User: The target is a DUF86 domain-containing protein from Pseudomonadota, possibly just one domain of it.

Target sequence: MSKPWQPYAHHILDAIEKVRRIQTRGDIAADDILYDPALRNLQTLSEATQLLPAELKGRYPHIPWREIAGFRNILVHSYLGTIDPLTVVAVVDRHLQPLEDCVRAMLAHGQNP

Starting nanobody, numbered sequentially along the chain: QVQLVESGGGLVQAGGSLRLSCAASGFTTDYAFMAWYRQAPGKEREWVAAIYSKNGITRYADSVKGRFTISRDNAKNTVYLQMNSLKPEDTAVYYCNVKQLLEGFSFDDYWGQGTQVTVSA

Expert: All the structures and outcomes here are computed predictions, and none has been checked by experiment.

User: The first design is L102R/E103R, in the binder's CDR3. L102 grazes the target's R94, and E103 forms a salt bridge with it. What happens?

Expert: By the model, it is much less likely to bind than the starting design, and it has no reliable pose. Two new positive charges beside the target's R94 may repel it, though their separate effects are unknown.

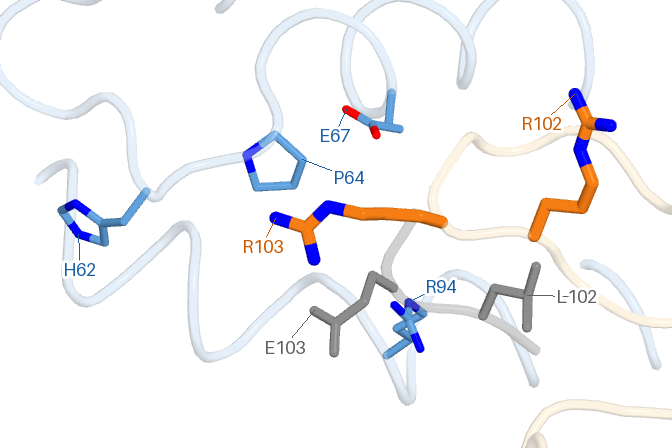
L102R/E103R near target H62, P64, E67 and R94, with old side chains gray, new ones orange and target residues blue. The close-ups each come from a single predicted structure, whose polar contacts are dashed; the text goes by what most predictions agree on, which may be fewer bonds.

User: What about E103D/F105W? E103 has that salt bridge, while F105 packs against target E67, I68, F71, I74, V91 and H95 and hydrogen-bonds to E67 through its backbone.

Expert: Binding becomes far less likely, by the model, which cannot place this design with confidence. Tryptophan may be too bulky for that mostly hydrophobic patch, and aspartate has less reach than glutamate.

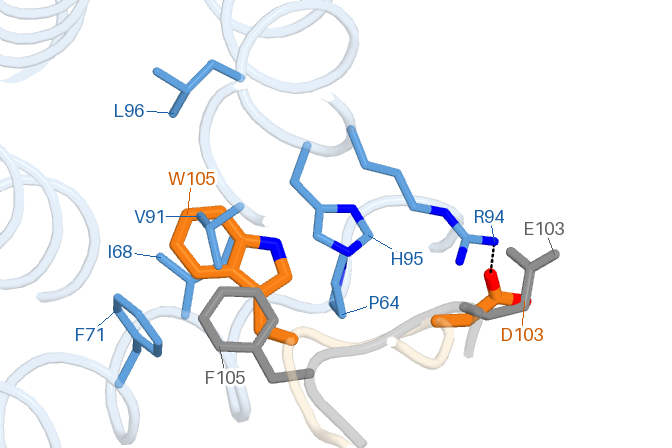
E103D/F105W with target P64, I68, F71, V91, R94 and H95.

User: Next is I57A/E103R. I57, in CDR2, rests against target D27, and E103 pairs with target R94.

Expert: This one is less likely to bind, by the model, and its pose is uncertain. Both designs with E103R fall behind the start, which casts suspicion on that arginine without isolating it.

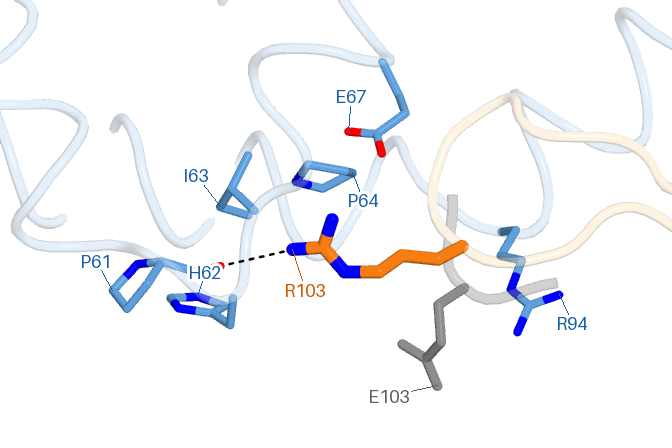
E103R with target P61, H62, P64, E67 and R94.

User: And K54G/L102R? K54, in CDR2, packs against target D93 and forms a salt bridge with it, while L102 only brushes target R94.

Expert: The model rates it much less likely to bind and finds no dependable pose. Glycine cannot make the salt bridge, but L102R could equally be responsible, since it again puts a positive charge near the target's R94.

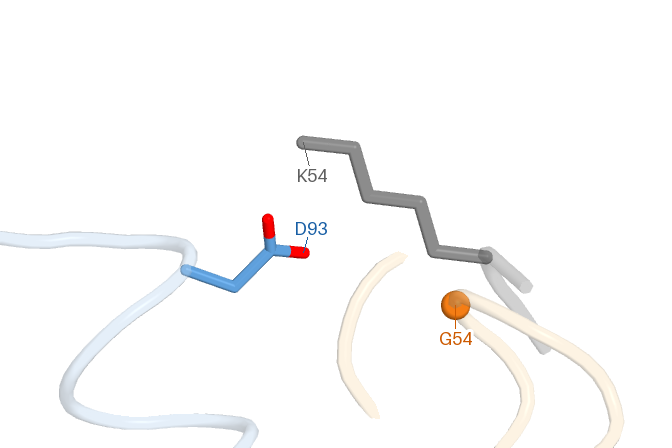
K54G beside target D93.

User: How does L102V/F105R do? L102 has its light contact with target R94, and F105 sits among target I68, F71, I74 and V91.

Expert: It is far less likely to bind, by the model, with no trustworthy pose. Burying a charged arginine among hydrophobic side chains is the probable cost, though the valine may contribute.

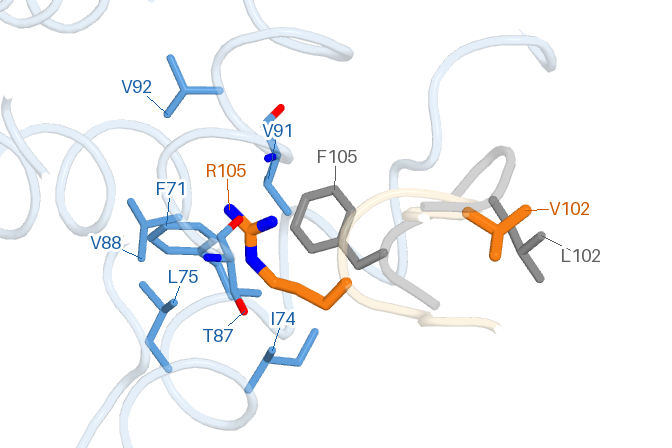
L102V/F105R laid onto the earlier pose, with target F71, I74, L75, T87, V88 and V91.

User: Now Y31S/F107M. Y31, in CDR1, lies against target D93 and R94, and F107, in CDR3, against target T87.

Expert: By the model, binding is much less likely, and no clear pose emerges. Two aromatic rings go at once, and a small serine and a flexible methionine may not replace their broad packing surfaces. The starting design remains the best design so far.

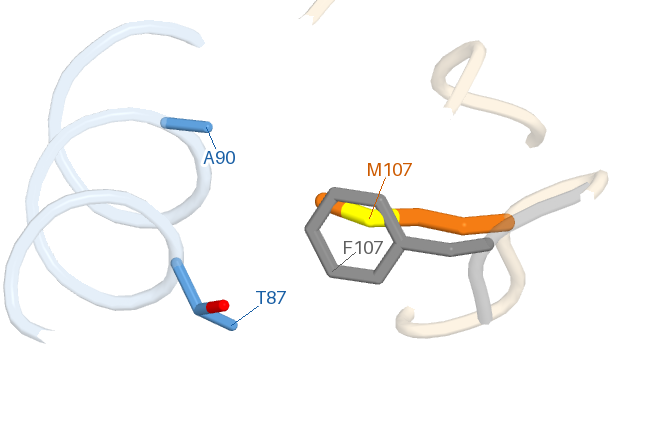
F107M laid onto the earlier pose, with target T87 and A90.

User: What of D30R/F33I, both in CDR1? D30 has no steady contact, and F33 packs against target L86, T87 and A90.

Expert: This design is predicted to bind more tightly and becomes the best design so far, so both edits carry forward. I33 still packs against target L86 and T87 but not A90, and R30 makes no lasting contact. The binder's F105 loses its backbone hydrogen bond to target E67.

The contacts don't explain the gain. Isoleucine may fit more comfortably, or the charge reversal may help from a distance.

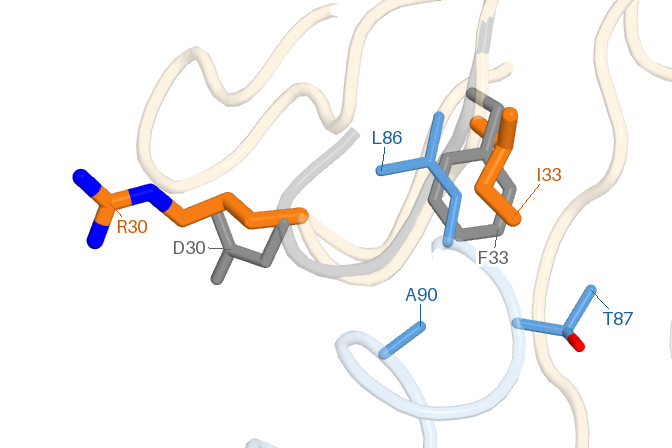
D30R/F33I with target L86, T87 and A90.

User: On that background comes I33L/L101D/G104S. I33 touches target L86 and T87. In CDR3, L101 packs against target V91 and R94, and the backbone of G104 hydrogen-bonds to target H95.

Expert: The model makes it far less likely to bind and settles on no firm pose. My main suspect is the aspartate, which brings a charge to a hydrophobic contact with target V91, but the other edits may also disturb the fit.

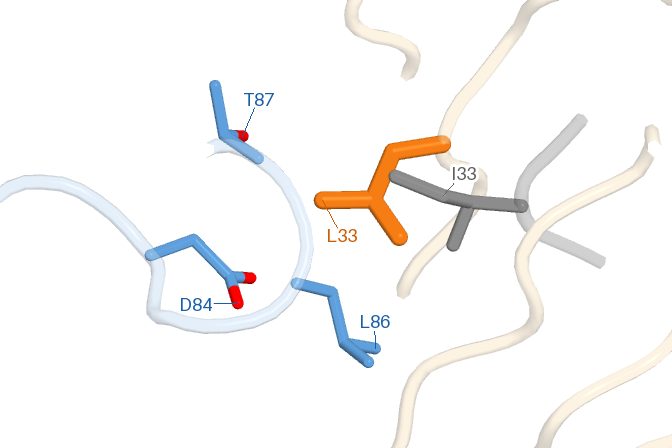
I33L with target D84, L86 and T87.

User: What does Y52S/F105L do? Y52, in CDR2, packs against target V89, A90 and D93 and hydrogen-bonds to D93. F105 contacts target E67, I68, F71, L75, V91 and H95.

Expert: It is predicted to bind more weakly than the best design so far. S52 merely grazes target L86, while L105 packs against target E67, F71, I74 and V91.

The pose shifts: the binder's Y37 and W47 gain hydrogen bonds to target D84 and G81, but its Y31 and K54 stop packing against target D93. Without the two rings, the binder probably loses part of its hold on that helix.

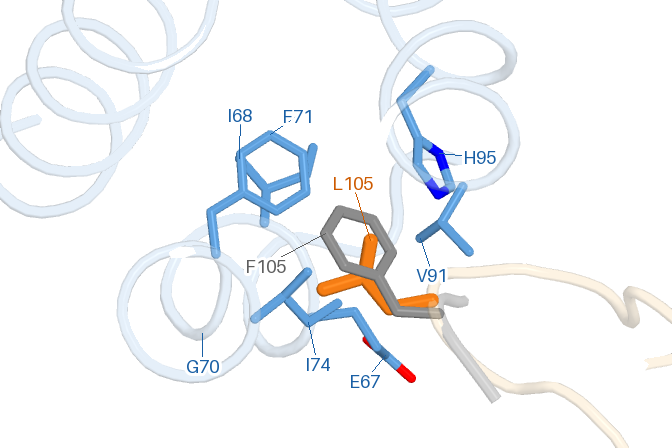
F105L with target E67, I68, F71, I74, V91 and H95.

User: Next, K54G/I57A. K54 has its salt bridge with target D93, and I57 packs against target D27 and L86.

Expert: Tighter binding is predicted, and this is now the best design so far, with both edits kept. G54 and A57 only skim those same target residues. In CDR3, L102 gains a backbone hydrogen bond to target R94 and E103 settles against target P64 and E67, while F105 leaves target I68 and H95 and F107 leaves target T87.

Trimming CDR2 may let the binder seat differently. The K54 salt bridge appears dispensable, which points toward L102R as the problem in K54G/L102R.

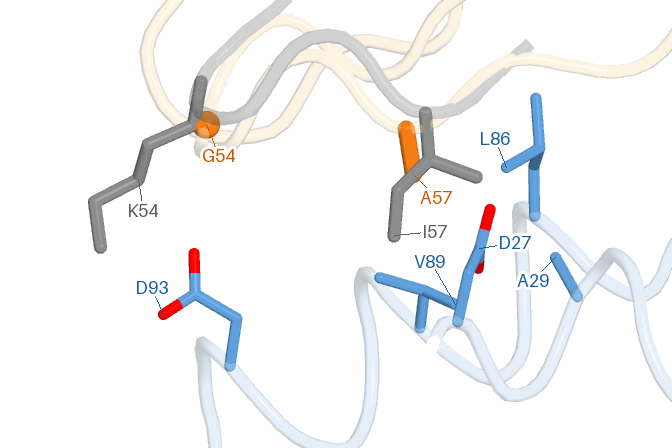
K54G/I57A with target D27, A29, L86, V89 and D93.

User: Then T29S/E103R? The binder's T29, in CDR1, has no steady contact. E103 now lies against target P64 and E67, close to the like charge of E67.

Expert: The prediction is weaker binding than the best design so far. S29 stays out of contact, while R103 forms a salt bridge with target E67, hydrogen-bonds to the backbone of target P61 and packs against target P64.

Although F107 regains target T87, L102 loses its bond to target R94 and F105 its packing against target V88. The arginine may pull CDR3 out of place at a cost its salt bridge cannot repay.

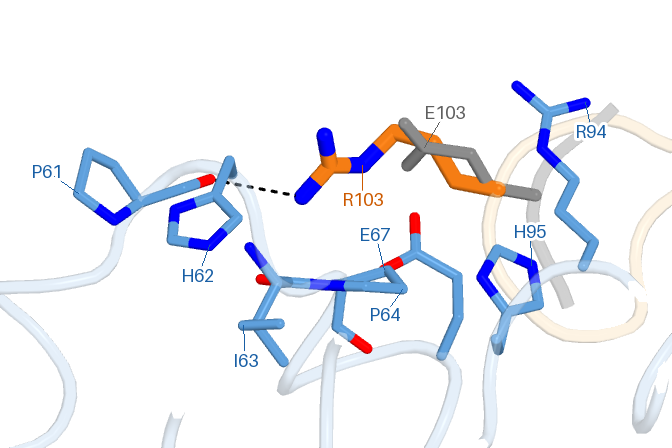
E103R with target P61, P64, E67, R94 and H95.

User: How about L102W/G104N/F105I? The backbones of L102 and G104 hydrogen-bond to target R94 and H95, respectively. F105 packs against target F71, I74, I83, T87, V88 and V91.

Expert: This design is predicted to bind more weakly. W102 takes over the backbone bond to target H95, N104 just brushes target P64 and E67, and I105 packs against target P64, E67, I68, V91 and H95. F107 picks up target T87 and V91, while E103 loses its packing. The loop rearranges, perhaps because it needs glycine's flexibility or phenylalanine's ring.

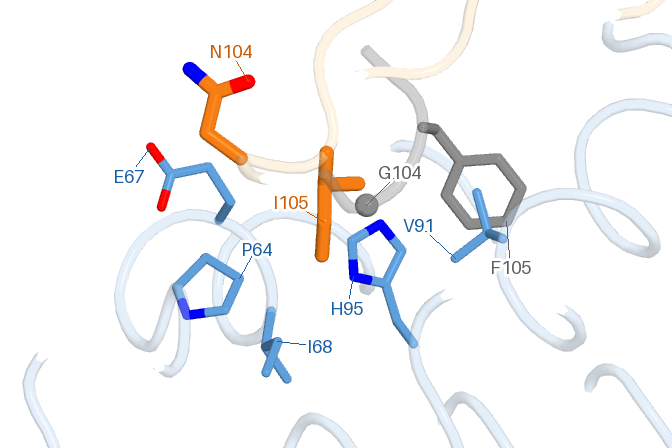
G104N/F105I, with the old binder laid onto the new pose, beside target P64, E67, I68, V91 and H95.

User: What happens with K99R/E103S/D109E, all in CDR3? Neither K99 nor D109 has a steady contact, and E103 sits near the negative charge of target E67.

Expert: It is predicted to bind more tightly, so all three edits carry forward into the best design so far. R99 forms a salt bridge with target D84, hydrogen-bonds to target H77 and T87, and packs against H77. S103 bonds through its backbone to target H95, and E109 grazes H77.

The binder's framework residues Y37 and R45 now engage target Y79, while F105 trades target F71, I83 and T87 for P64. Arginine's branched tip probably anchors the loop, and serine may relieve repulsion from E67, but no edit is isolated.

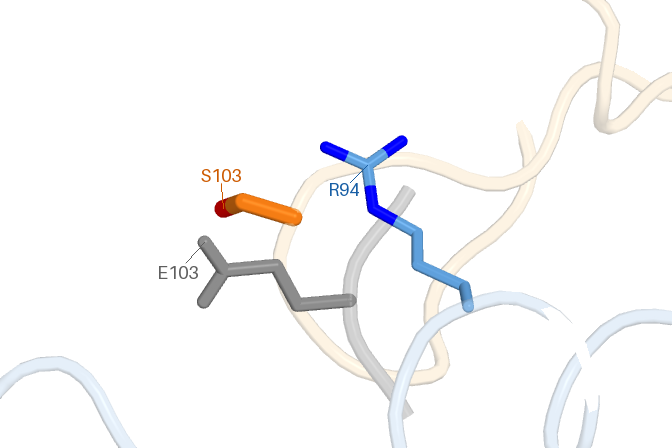
E103S, with the old binder laid onto the new pose, near target R94.

User: From there, L102R/S103R/F107A. The backbones of L102 and S103 bond to target R94 and H95, and F107 packs against target T87.

Expert: Much weaker binding is predicted. R102 keeps its backbone bond, R103 lies against target P64 and E67 without the bond to H95, and A107 has no steady contact. F105 returns to target F71 and I83, but the Y37 and R45 contacts with target Y79 disappear, as does the R99 bond to target H77. The arginines or the missing ring may shift the loop enough to undo these contacts.

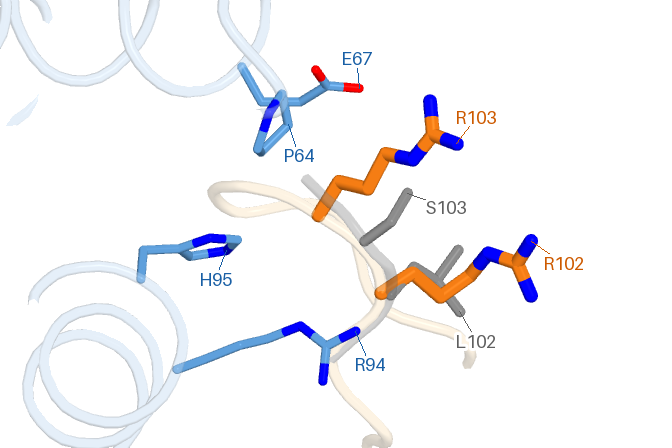
L102R/S103R, with the old binder laid onto the new pose, beside target P64, E67, R94 and H95.

User: And Y31W/I33A/R99T? Y31 packs against target D93 and R94, I33 against target L86 and T87, and R99 bonds to target H77, D84 and T87.

Expert: By the model, this is far less likely to bind, and no pose is convincing. Threonine presumably cannot reach the arginine's partners, alanine offers little packing, and tryptophan may crowd its site.

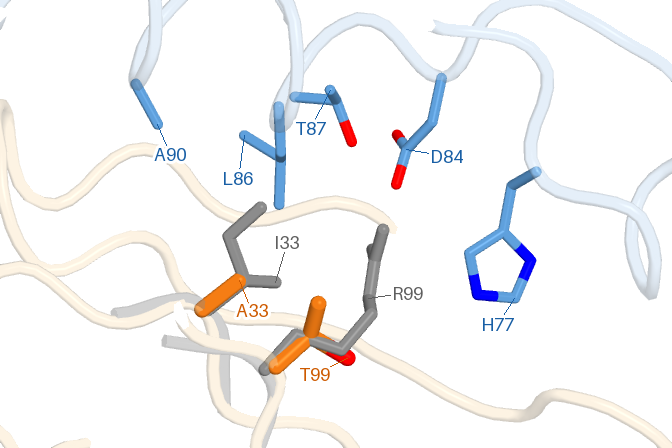
I33A/R99T laid onto the earlier pose, with target H77, D84, L86, T87 and A90.

User: What about I33T/E109T? I33 rests against target L86 and T87, and E109 lightly touches target H77.

Expert: It is predicted to bind much more weakly than the best design so far. T33 keeps only target L86, and T109 has no lasting contact. R99 also loses target H77, and L101 its backbone bond to target R94. Threonine may be too small and polar at position 33, or E109 may help position R99.

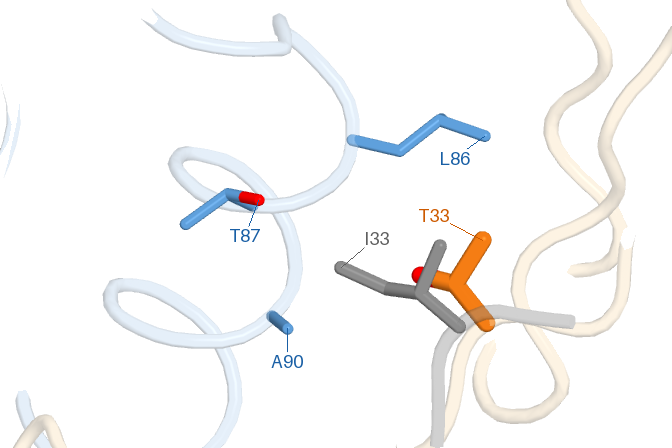
I33T with target L86, T87 and A90.

User: Next is R30H/Y52L. R30 has no steady contact, while Y52 packs against target V89, A90 and D93 and hydrogen-bonds to D93.

Expert: Binding is much less likely, by the model, and the pose is unresolved. Leucine is hydrophobic but lacks tyrosine's flat ring and hydroxyl, which seems the likelier cause, though R30 may matter indirectly.

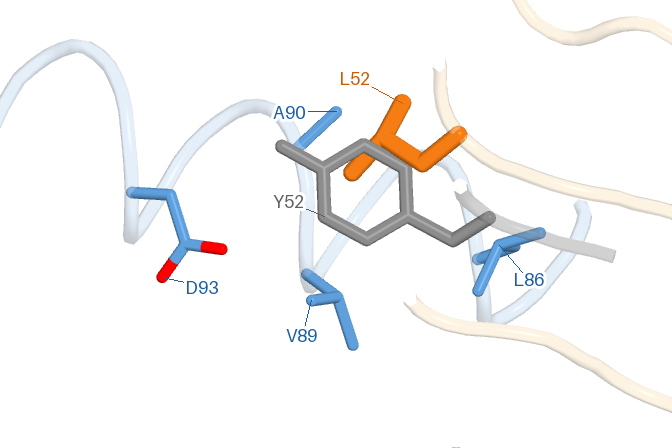
Y52L with target L86, V89, A90 and D93.

User: And R30Y/Y52N/G54R? R30 and Y52 are as just described, and G54 skims target D93.

Expert: This design is far less likely to bind, by the model, and lacks a reliable pose. Asparagine can hydrogen-bond but probably cannot cover target V89 and A90, and an arginine near target D93 does not rescue the design.

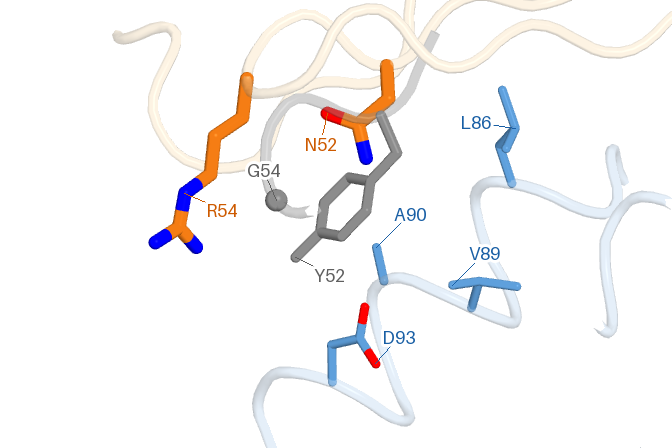
Y52N/G54R with target L86, V89, A90 and D93.

User: Which design is best overall?

Expert: The one carrying D30R/F33I/K54G/I57A/K99R/E103S/D109E. It is predicted to bind much more tightly than the start, and its interface is modelled with confidence.

Its sequence is: QVQLVESGGGLVQAGGSLRLSCAASGFTTRYAIMAWYRQAPGKEREWVAAIYSGNGATRYADSVKGRFTISRDNAKNTVYLQMNSLKPEDTAVYYCNVRQLLSGFSFDEYWGQGTQVTVSA

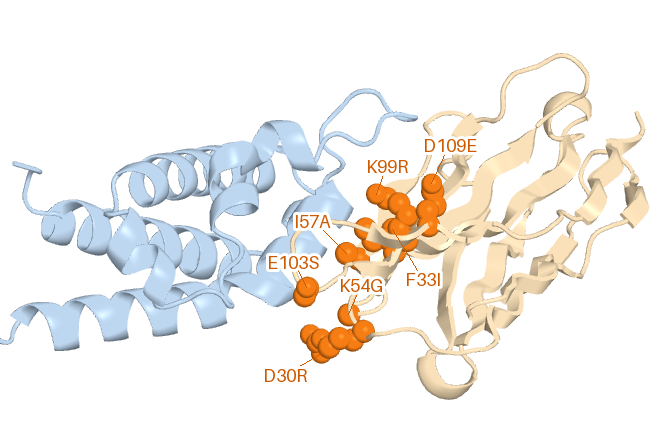
The final complex, with the target pale blue, the binder pale orange and the side chains that differ from the start as orange spheres.

User: What does this target want from a binder?

Expert: The predictions favor close packing along the target helix from P85 to H95. The binder covers it with tyrosines at 31 and 52, the latter bonding to target D93, and with hydrophobic I33, L101 and F107. The binder's R59 adds packing against target P85 and L86. Phenylalanine suits position 105, against target I68, I74, L75 and V91.

They also favor an arginine at binder position 99, reaching target H77, D84 and T87, and framework contacts with target Y79. Small residues suit binder positions 54, 57, 103 and 104, and the backbone from 101 to 104 hydrogen-bonds to target R94 and H95.

The predictions go against arginine at binder position 102 or 103, charge at 101 or 105, alanine or threonine at 33, and replacing Y52 or F105. Because every design combines edits, these preferences for single positions remain inferences.